Q: The target is an HxlR family transcriptional regulator from Bacteroidota, possibly a single domain of it: MQVVEIIMKEIKKRSGCPVSSSLDLFGDKWSLLIVRDLMYYKKCTYGDFLKSDEKIATNILAARLSTLEDAGIIVKLDHPESKVKFLYQLSEKGINLLPVLIEMYIWGEKYFMLSEHHIEFLKEIKKDKQAFIDKLTGKMKKAIVSK

The starting binder is an antibody Fv: VH: DVQLQESGPSLVKPSQTLSLTCSVTGDVFFLDEWSWIRKFPGNRLEYMGYVQGSGSTDYNPSLKSRISITRDTSKNQYYLDLNSVTTEDTATYYCANIEDDYWGQGTLVTVSA VL: DIVLTQSPATLSVTPGNSVSLSCRASQSVSIFLHWYQQKSHESPRLLIKYASIRDSGIPSRFRGRGRGTRFRLSINSVETEDFGMYFCQQSLSDPHTFGGGTKLEIK

The predicted pose of the binder on its target:
């Protein structure tokens, strides 16, 4: 009994600060890029994430997908042909990260060179940021598949 | 609401490039995916590919060497180019937003000498 | 590519009767199977998404069921506006593929 209770307590947060708790989930180089890819493509396999220009290593990707799933940010859907092939999508909790990602785009515009595509993307966001977020959220929630 | 209309030639000679335009009006979202689907004589449907407003594409591997789908977001126009056509490319071509179930009326393209 | 096989190719029915259409996938598509209707001289129209969820505005006489490799579309009490082509489509694996269709026609 005591051993199970102690093990469950090891999941406790480092502090009560929500910024600190958020960094425990997605404060690495990869987690928000996984969320970004799911914003664009809605459903991704493991192999789809490996195709990203940032070229994530397989052991890192597996660990990040596991952490994001445990946190309820992504949902793993069974791939019918293989237990090692999975399809992923954002949960509703994960969709609520999209405003955070949008603010990173806006911040990054000030300091980094942008491709033509990203210039067009930011132009659309800046027409009405909240309307863009609401439209994206609505489309993403409509795409959620419940088991 | 969103409306789609295909335009382009109805007759193309073998070995030429089939070029079609999808004109979209209404509430267009930058991350929407604009697909091309064709229906052959005999009612078989084939997904050809899409372009997203971002410029990202996905192509049916059976067409990958011959297909290009592009966009002009300022005009809300989405373009299909299919190279090196043969009579087997004769079909009705649709543009669509599959996710939101918006389809054009379709345009018949005949490939014939 | 995932091949979708629809049967029968043609279904003749008297209005008021019920029918069931079959779609079989060459590999599992989980619940990522959708049903479209296409009447003569019209564009395809989504009926059922994710195997069993009617799209907005679709009459309750249309019902989808299935998971994995075997799917059915049922139409209770067929009405005259229901005649036309019915296609299944999978969205799990690229490229997305369509079945060969079932023609529903008046007996």
């Amino acid at each position: 009994m005591q051993v199970v209770e102690i093990i469950m307590k090891e999941i406790k947060k480092r502090s009560g600060c929500p910024v600190s708790s958020s960094l425990d989930l997605f404060g690495d180089k990869w987690s928000l890029l996984i969320v970004r890819d799911l914003m664009y493509y809605k459903k991704c396999t493991y192999g789809d994430f490996l195709k990203s220009d940032e070229k994530i290593a397989t052991n890192i990707l597996a660990a990040r997908l596991s952490t994001l799933e445990d946190a309820g940010i992504i949902v793993k859907l069974d791939h019918p042909e293989s237990k090692v092939k999975f399809l992923y999508q954002l949960s509703e909790k994960g969709i609520n990260l999209l405003p955070v990602l949008i603010e990173m785009y806006i911040w990054g515009e000030k300091y980094f060179m942008l491709s033509e595509h990203h210039i067009e993307f930011l132009k659309e966001i800046k027409k009405d940021k909240q309307a863009f977020i609401d439209k994206l959220t609505g489309k993403m929630k409509k795409a959620i598949v419940s088991k | 609401d969103v409306q789609l209309q295909e335009s382009g030639p109805s007759l193309v000679k073998p070995s030429q490039t089939l070029s079609l335009t999808c004109s979209v009006t209404g509430d267009v979202f930058f991350l929407d995916e604009w697909s091309w689907i064709r229906k052959f004589p005999g009612n078989r449907l084939e997904y050809m590919g899409y372009v997203q407003g971002s410029g990202s594409t996905d192509y049916n591997p059976s067409l990958k060497s011959r297909i290009s789908i592009t966009r002009d977001t300022s005009k809300n126009q989405y373009y299909l180019d299919l190279n090196s056509v043969t009579t087997e490319d004769t079909a009705t071509y649709y543009c669509a937003n599959i996710e939101d179930d918006y389809w054009g009326q379709g345009t018949l393209v005949t490939v014939s000498a | 590519d995932i091949v979708l096989t629809q049967s029968p190719a043609t279904l003749s029915v008297t209005p008021g009767n019920s029918v069931s259409l079959s779609c079989r996938a060459s590999q599992s598509v989980s619940i990522f199977l959708h049903w479209y209707q296409q009447k003569s001289h019209e564009s395809p129209r989504l009926l059922i998404k994710y195997a069993s969820i009617r799209d907005s505005g679709i009459p309750s006489r249309f019902r989808g069921r299935g998971r994995g490799t075997r799917f059915r579309l049922s139409i209770n009490s067929v009405e005259t506006e229901d005649f036309g082509m019915y296609f299944c489509q999978q969205s799990l694996s690229d490229p997305h593929t369509f079945g060969g269709g079932t023609k529903l026609e008046i007996k």

Where do they meet?

A: The heavy chain (H:) covers target helices around Tyr40, Phe121 and Lys139, while the light chain (L:) reaches Leu77, Leu87 and Val145. Unprefixed residues are the target's, and numbering is sequential along each chain. All structures and outcomes here are model predictions, untested by experiment. Each variant is compared with the baseline, the best design so far.

Q: H:Phe29 lies against Phe132 and Leu136, H:Phe30 against Phe121, and L:Phe32 against Lys43, Leu77 and Leu87. My colleague expects H:F29M, H:F30Y and L:F32Y together to weaken binding. Is that so?

A: Yes, predicted binding is far poorer, with no reliable pose. Disturbed aromatic packing is a plausible cause, but no single substitution can be blamed.

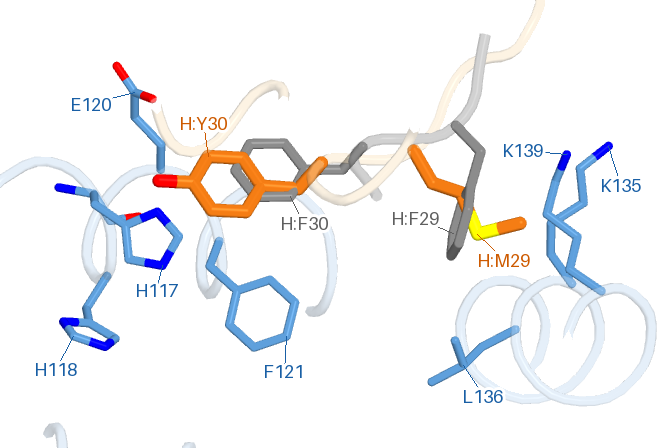
H:F30Y and H:F29M, overlaid on the earlier pose near Phe121 and Leu136, with old side chains gray, new ones orange and target residues blue. Dashes in these pictures mark polar contacts in a single prediction; the text follows the consensus of the predictions, so the two can differ.

Q: H:Gln52 hydrogen-bonds to the Tyr40 backbone, L:Phe32 touches both leucines, and L:Tyr50 meets Val145. Should I expect H:Q52F, L:F32E and L:Y50F to boost binding?

A: No, expect a steep decline. The model cannot place this variant confidently. A charge against leucines may be costly, as may the lost hydrogen bond.

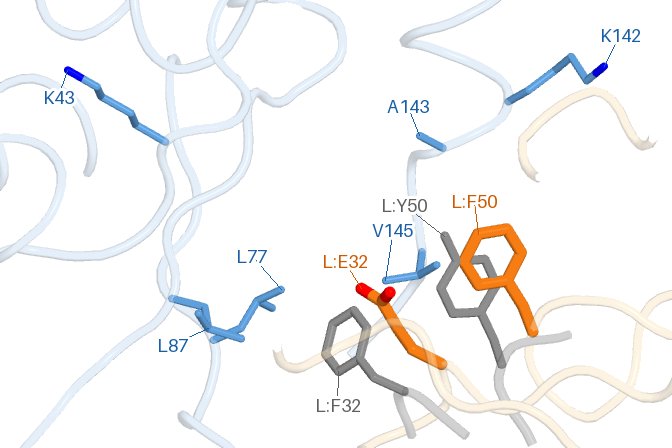
L:F32E and L:Y50F with Lys43, Leu77, Leu87 and Val145.

Q: H:Asp27 forms a salt bridge with Lys135, and H:Ser56 hydrogen-bonds to Tyr41. How should H:D27N with H:S56D rank?

A: Far below the baseline in predicted binding, again without a dependable pose. Removing one negative charge and adding another may both contribute.

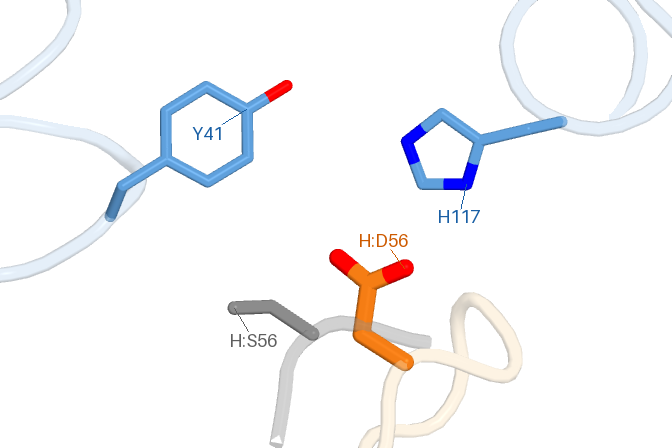
H:S56D with Tyr41 and His117.

Q: H:Ser54 makes a backbone hydrogen bond to His117. Does H:S54F reduce binding?

A: No, it increases predicted binding and becomes the baseline. The hydrogen bond survives, and the ring nestles against Tyr40, His117, His118 and Phe121, apparently filling an aromatic niche that serine leaves open.

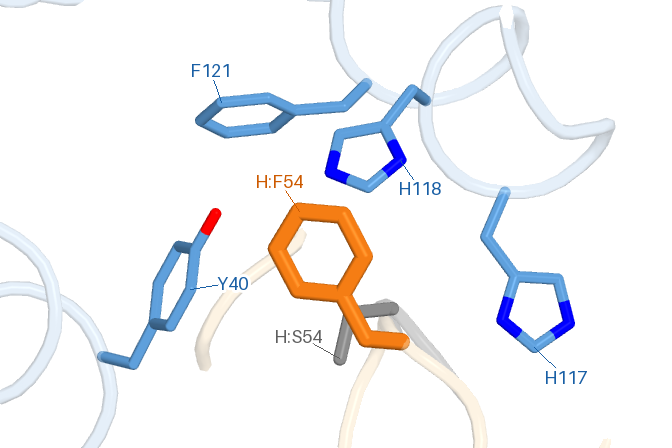
H:S54F with Tyr40, His117, His118 and Phe121.

Q: Take H:D27G, H:F54Y, L:S30Y and L:S93V. H:Asp27 holds Lys135, H:Phe54 fills that niche, L:Ser30 grazes Pro80, and L:Ser93 has no steady partner. Is my colleague right to expect poorer binding?

A: Yes, the prediction is much poorer, and the pose shifts. L:Tyr30 reaches Leu77 and Leu87, and L:Val93 stays idle. H:Gly27 loses Lys135, while H:Tyr54 meets Tyr41 and His117 but leaves the rest of the niche. Those heavy-chain losses probably outweigh the gain.

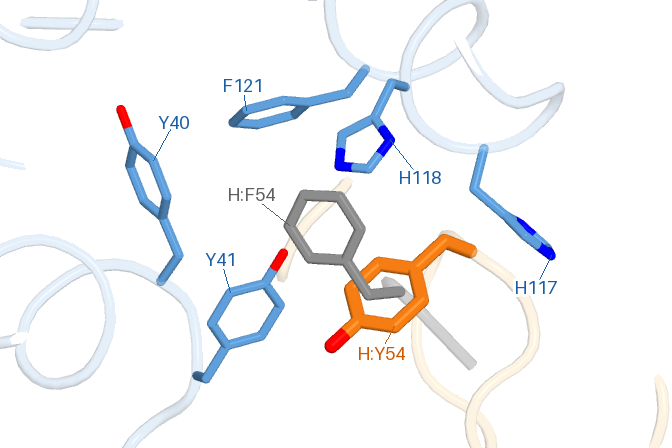
H:F54Y with Tyr40, Tyr41, His117, His118 and Phe121.

Q: L:Gln27 brushes Glu81, L:Ile31 rests on Val145, and L:Phe32 on Lys43. Should I expect a boost from L:Q27L, L:I31R and L:F32Y?

A: No, expect little change, so the baseline stays. L:Leu27 only skims Ser82. L:Arg31 keeps Val145 and hydrogen-bonds to the Lys147 backbone, and L:Tyr32 contacts Lys43, Leu77 and Val145. Tyrosine seems tolerable here, which shifts suspicion for the first variant toward its heavy-chain substitutions.

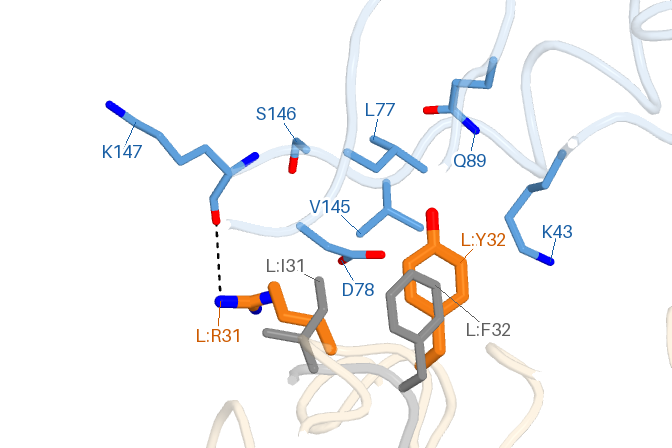
L:F32Y and L:I31R with Lys43, Leu77, Val145 and Lys147.

Q: H:Asp27 binds Lys135 through both a salt bridge and a backbone hydrogen bond. Where does H:D27R rank?

A: Far below the baseline in the prediction, with no trustworthy pose. Arginine probably turns attraction to the lysine into repulsion.

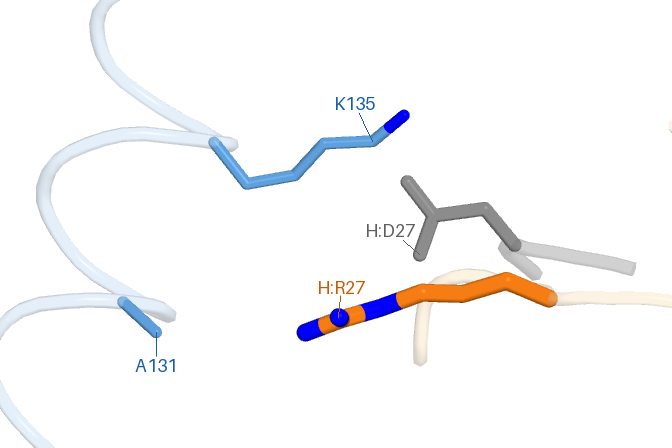
H:D27R with Ala131 and Lys135.

Q: L:Ser30 just reaches Pro80, while L:Ile53 and L:Asp94 lack steady contacts. Do L:S30F, L:I53R and L:D94R reduce binding?

A: No, they raise predicted binding, and all three are carried forward. L:Phe30 lies on Leu77 and Asp78, L:Arg53 hydrogen-bonds to the backbones of Lys142 and Ile144, and L:Arg94 has no stable partner. The new packing and hydrogen bonds could each help.

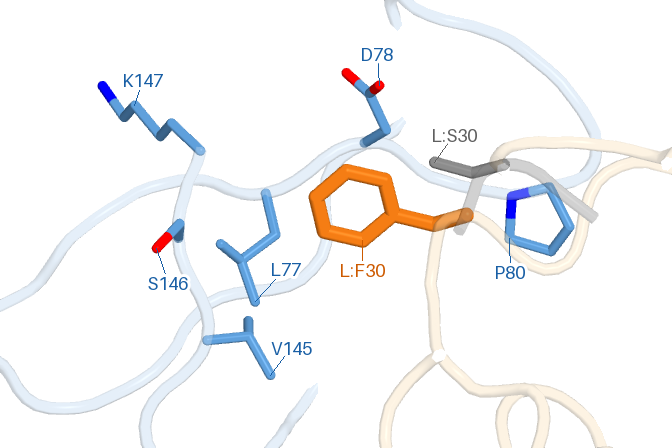
L:S30F with Leu77, Asp78, Pro80 and Val145.

Q: H:Phe29 sits by Phe132 and Leu136, L:Phe32 by Lys43, both leucines and Val145, and L:Leu92 by Pro80 and Leu87. Do H:F29W, L:F32L and L:L92M weaken binding, as my colleague thinks?

A: No, predicted binding is comparable, and the baseline stands. H:Trp29 adds Glu124, L:Leu32 makes only faint contact, and L:Met92 keeps Leu87. Packing grows elsewhere, but the H:Asp27 and H:Asp32 salt bridges disappear, so gains and losses may cancel.

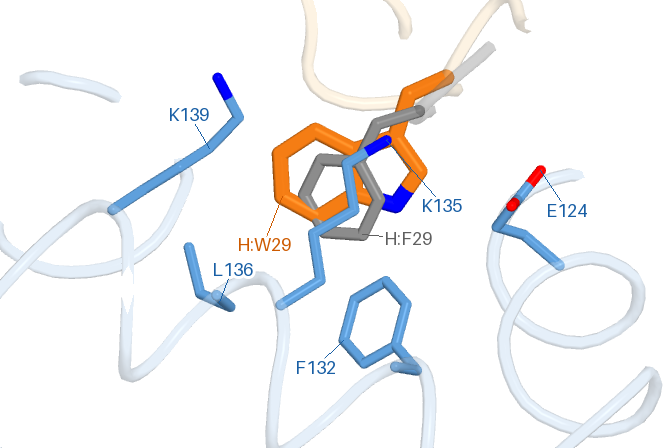
H:F29W with Glu124, Phe132, Lys135, Leu136 and Lys139.

Q: L:Ile31 leans on Val145, and L:His96 has no lasting target contact. Should I expect L:I31V with L:H96S to help?

A: Yes, a boost is predicted, and both join the baseline. L:Val31 still meets Val145 and L:Ser96 gains no partner, so the contacts do not explain it.

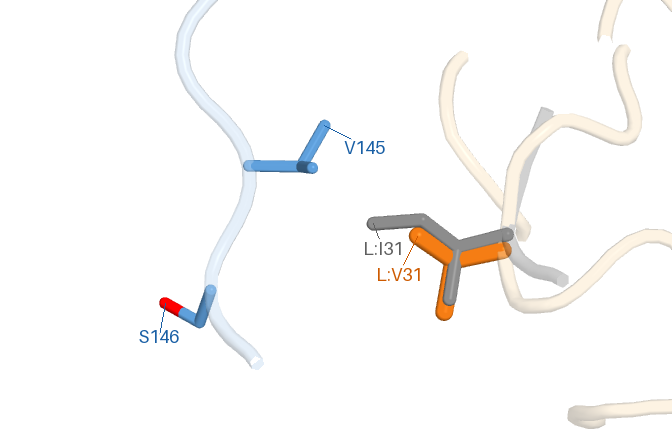
L:I31V with Val145 and Ser146.

Q: H:Ser56 hydrogen-bonds to Tyr41, and L:Val29 makes no steady contact. How does H:S56I with L:V29I rank?

A: Level with the baseline in predicted binding, so neither is kept. H:Ile56 lies against Tyr41, seemingly an even trade of a hydrogen bond for nonpolar contact. L:Ile29 remains unengaged.

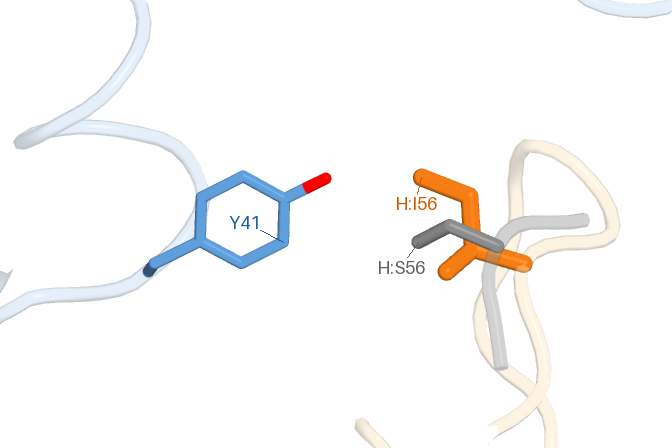
H:S56I with Tyr41.

Q: H:Glu33 grazes Tyr41, H:Gln52 bonds to the Tyr40 backbone, H:Ser56 bonds to Tyr41, and L:Pro95 has no regular partner. Do H:E33Y, H:Q52M, H:S56I and L:P95V reduce binding?

A: No, predicted binding increases, and all four enter the baseline. H:Tyr33 takes over the Tyr40 backbone bond and rests against Tyr41. H:Met52 and H:Ile56 touch the target only lightly, and L:Val95 not steadily, but L:Arg94 now reaches Tyr41 and Asp48. Better coverage of Tyr41 may explain the gain, though no substitution is isolated.

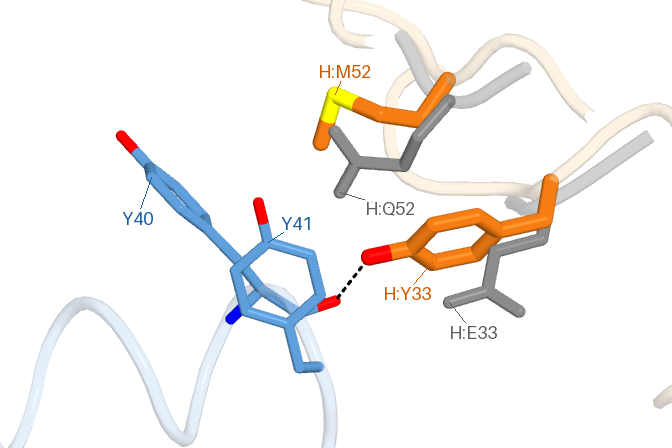
H:E33Y and H:Q52M with Tyr40 and Tyr41.

Q: L:Ser93 has no consistent contact. My colleague thinks L:S93D binds more poorly. Do you agree?

A: No, computed binding is comparable, and it is not adopted. The aspartate only brushes Lys85, probably too loosely for the opposite charges to matter.

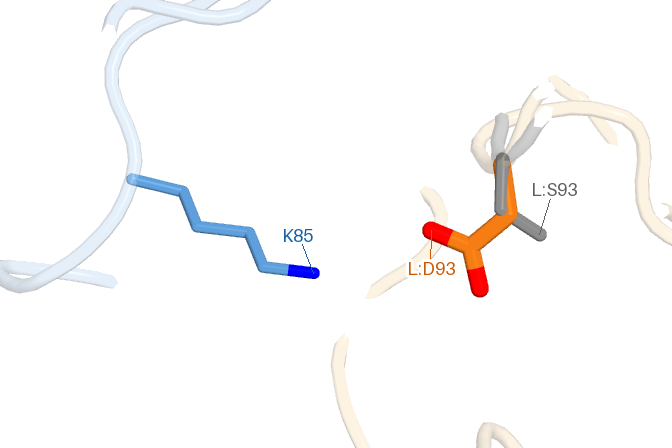
L:S93D with Lys85.

Q: L:Ser91 makes a backbone hydrogen bond to Lys43. Should I expect L:S91T to boost binding?

A: No, expect essentially no change, so serine stays. Threonine keeps the bond, as one might expect when the main chain makes it.

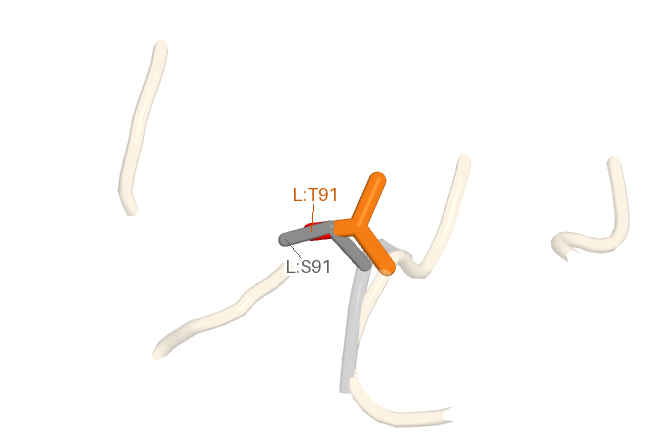
L:S91T, with no target residue close enough to be drawn.

Q: H:Asp100 forms a salt bridge with Lys139. How should H:D100L rank?

A: Below the baseline in predicted binding, so it is dropped. Leucine finds no steady partner, and light-chain contacts with Glu81 and Ala143 also vanish. Losing the charge pair likely loosens the interface.

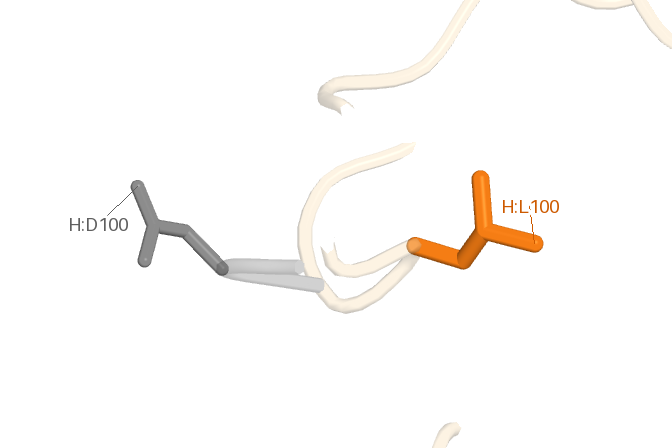
H:D100L, with the old binder overlaid on the new pose and no target residue close enough to be drawn.

Q: Which design is best overall?

A: It carries H:E33Y, H:Q52M, H:S54F, H:S56I, L:S30F, L:I31V, L:I53R, L:D94R, L:P95V and L:H96S. It has a confidently modelled interface and is predicted to bind far better than the start: VH: DVQLQESGPSLVKPSQTLSLTCSVTGDVFFLDYWSWIRKFPGNRLEYMGYVMGFGITDYNPSLKSRISITRDTSKNQYYLDLNSVTTEDTATYYCANIEDDYWGQGTLVTVSA VL: DIVLTQSPATLSVTPGNSVSLSCRASQSVFVFLHWYQQKSHESPRLLIKYASRRDSGIPSRFRGRGRGTRFRLSINSVETEDFGMYFCQQSLSRVSTFGGGTKLEIK

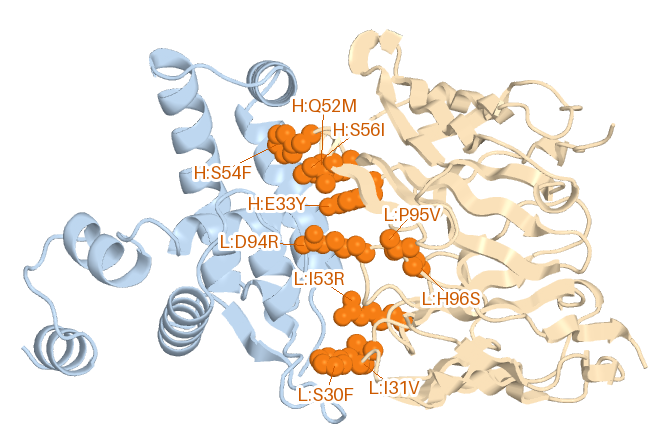
The final complex, with the target pale blue, the binder pale orange and side chains that differ from the start as orange spheres.

Q: What does this target want from a binder?

A: The predictions favor aromatic packing flanked by complementary charges. Single substitutions give the clearest evidence: phenylalanine at H:54 for the niche by Tyr40 and Phe121, and aspartates at H:27 and H:100 facing Lys135 and Lys139.

With less certainty, they favor aromatics at H:29 and H:30 against the helices, tyrosine at H:33 by Tyr40 and Tyr41, and hydrophobic side chains at L:30, L:31, L:32 and L:92 over Leu77, Leu87 and Val145. Arginine suits L:53, where it reaches target backbone, and L:94, where it pairs with Asp48. The acids H:Asp32 and H:Glu99 also pair with lysines, though neither is varied. H:56, L:91 and L:93 tolerate the modest changes seen with little net effect.

Avoid reversing or removing the negative charges at H:27 and H:100. Be wary of tyrosine at H:54 and glutamate at L:32, although each appears only alongside other substitutions in a variant predicted to bind much worse.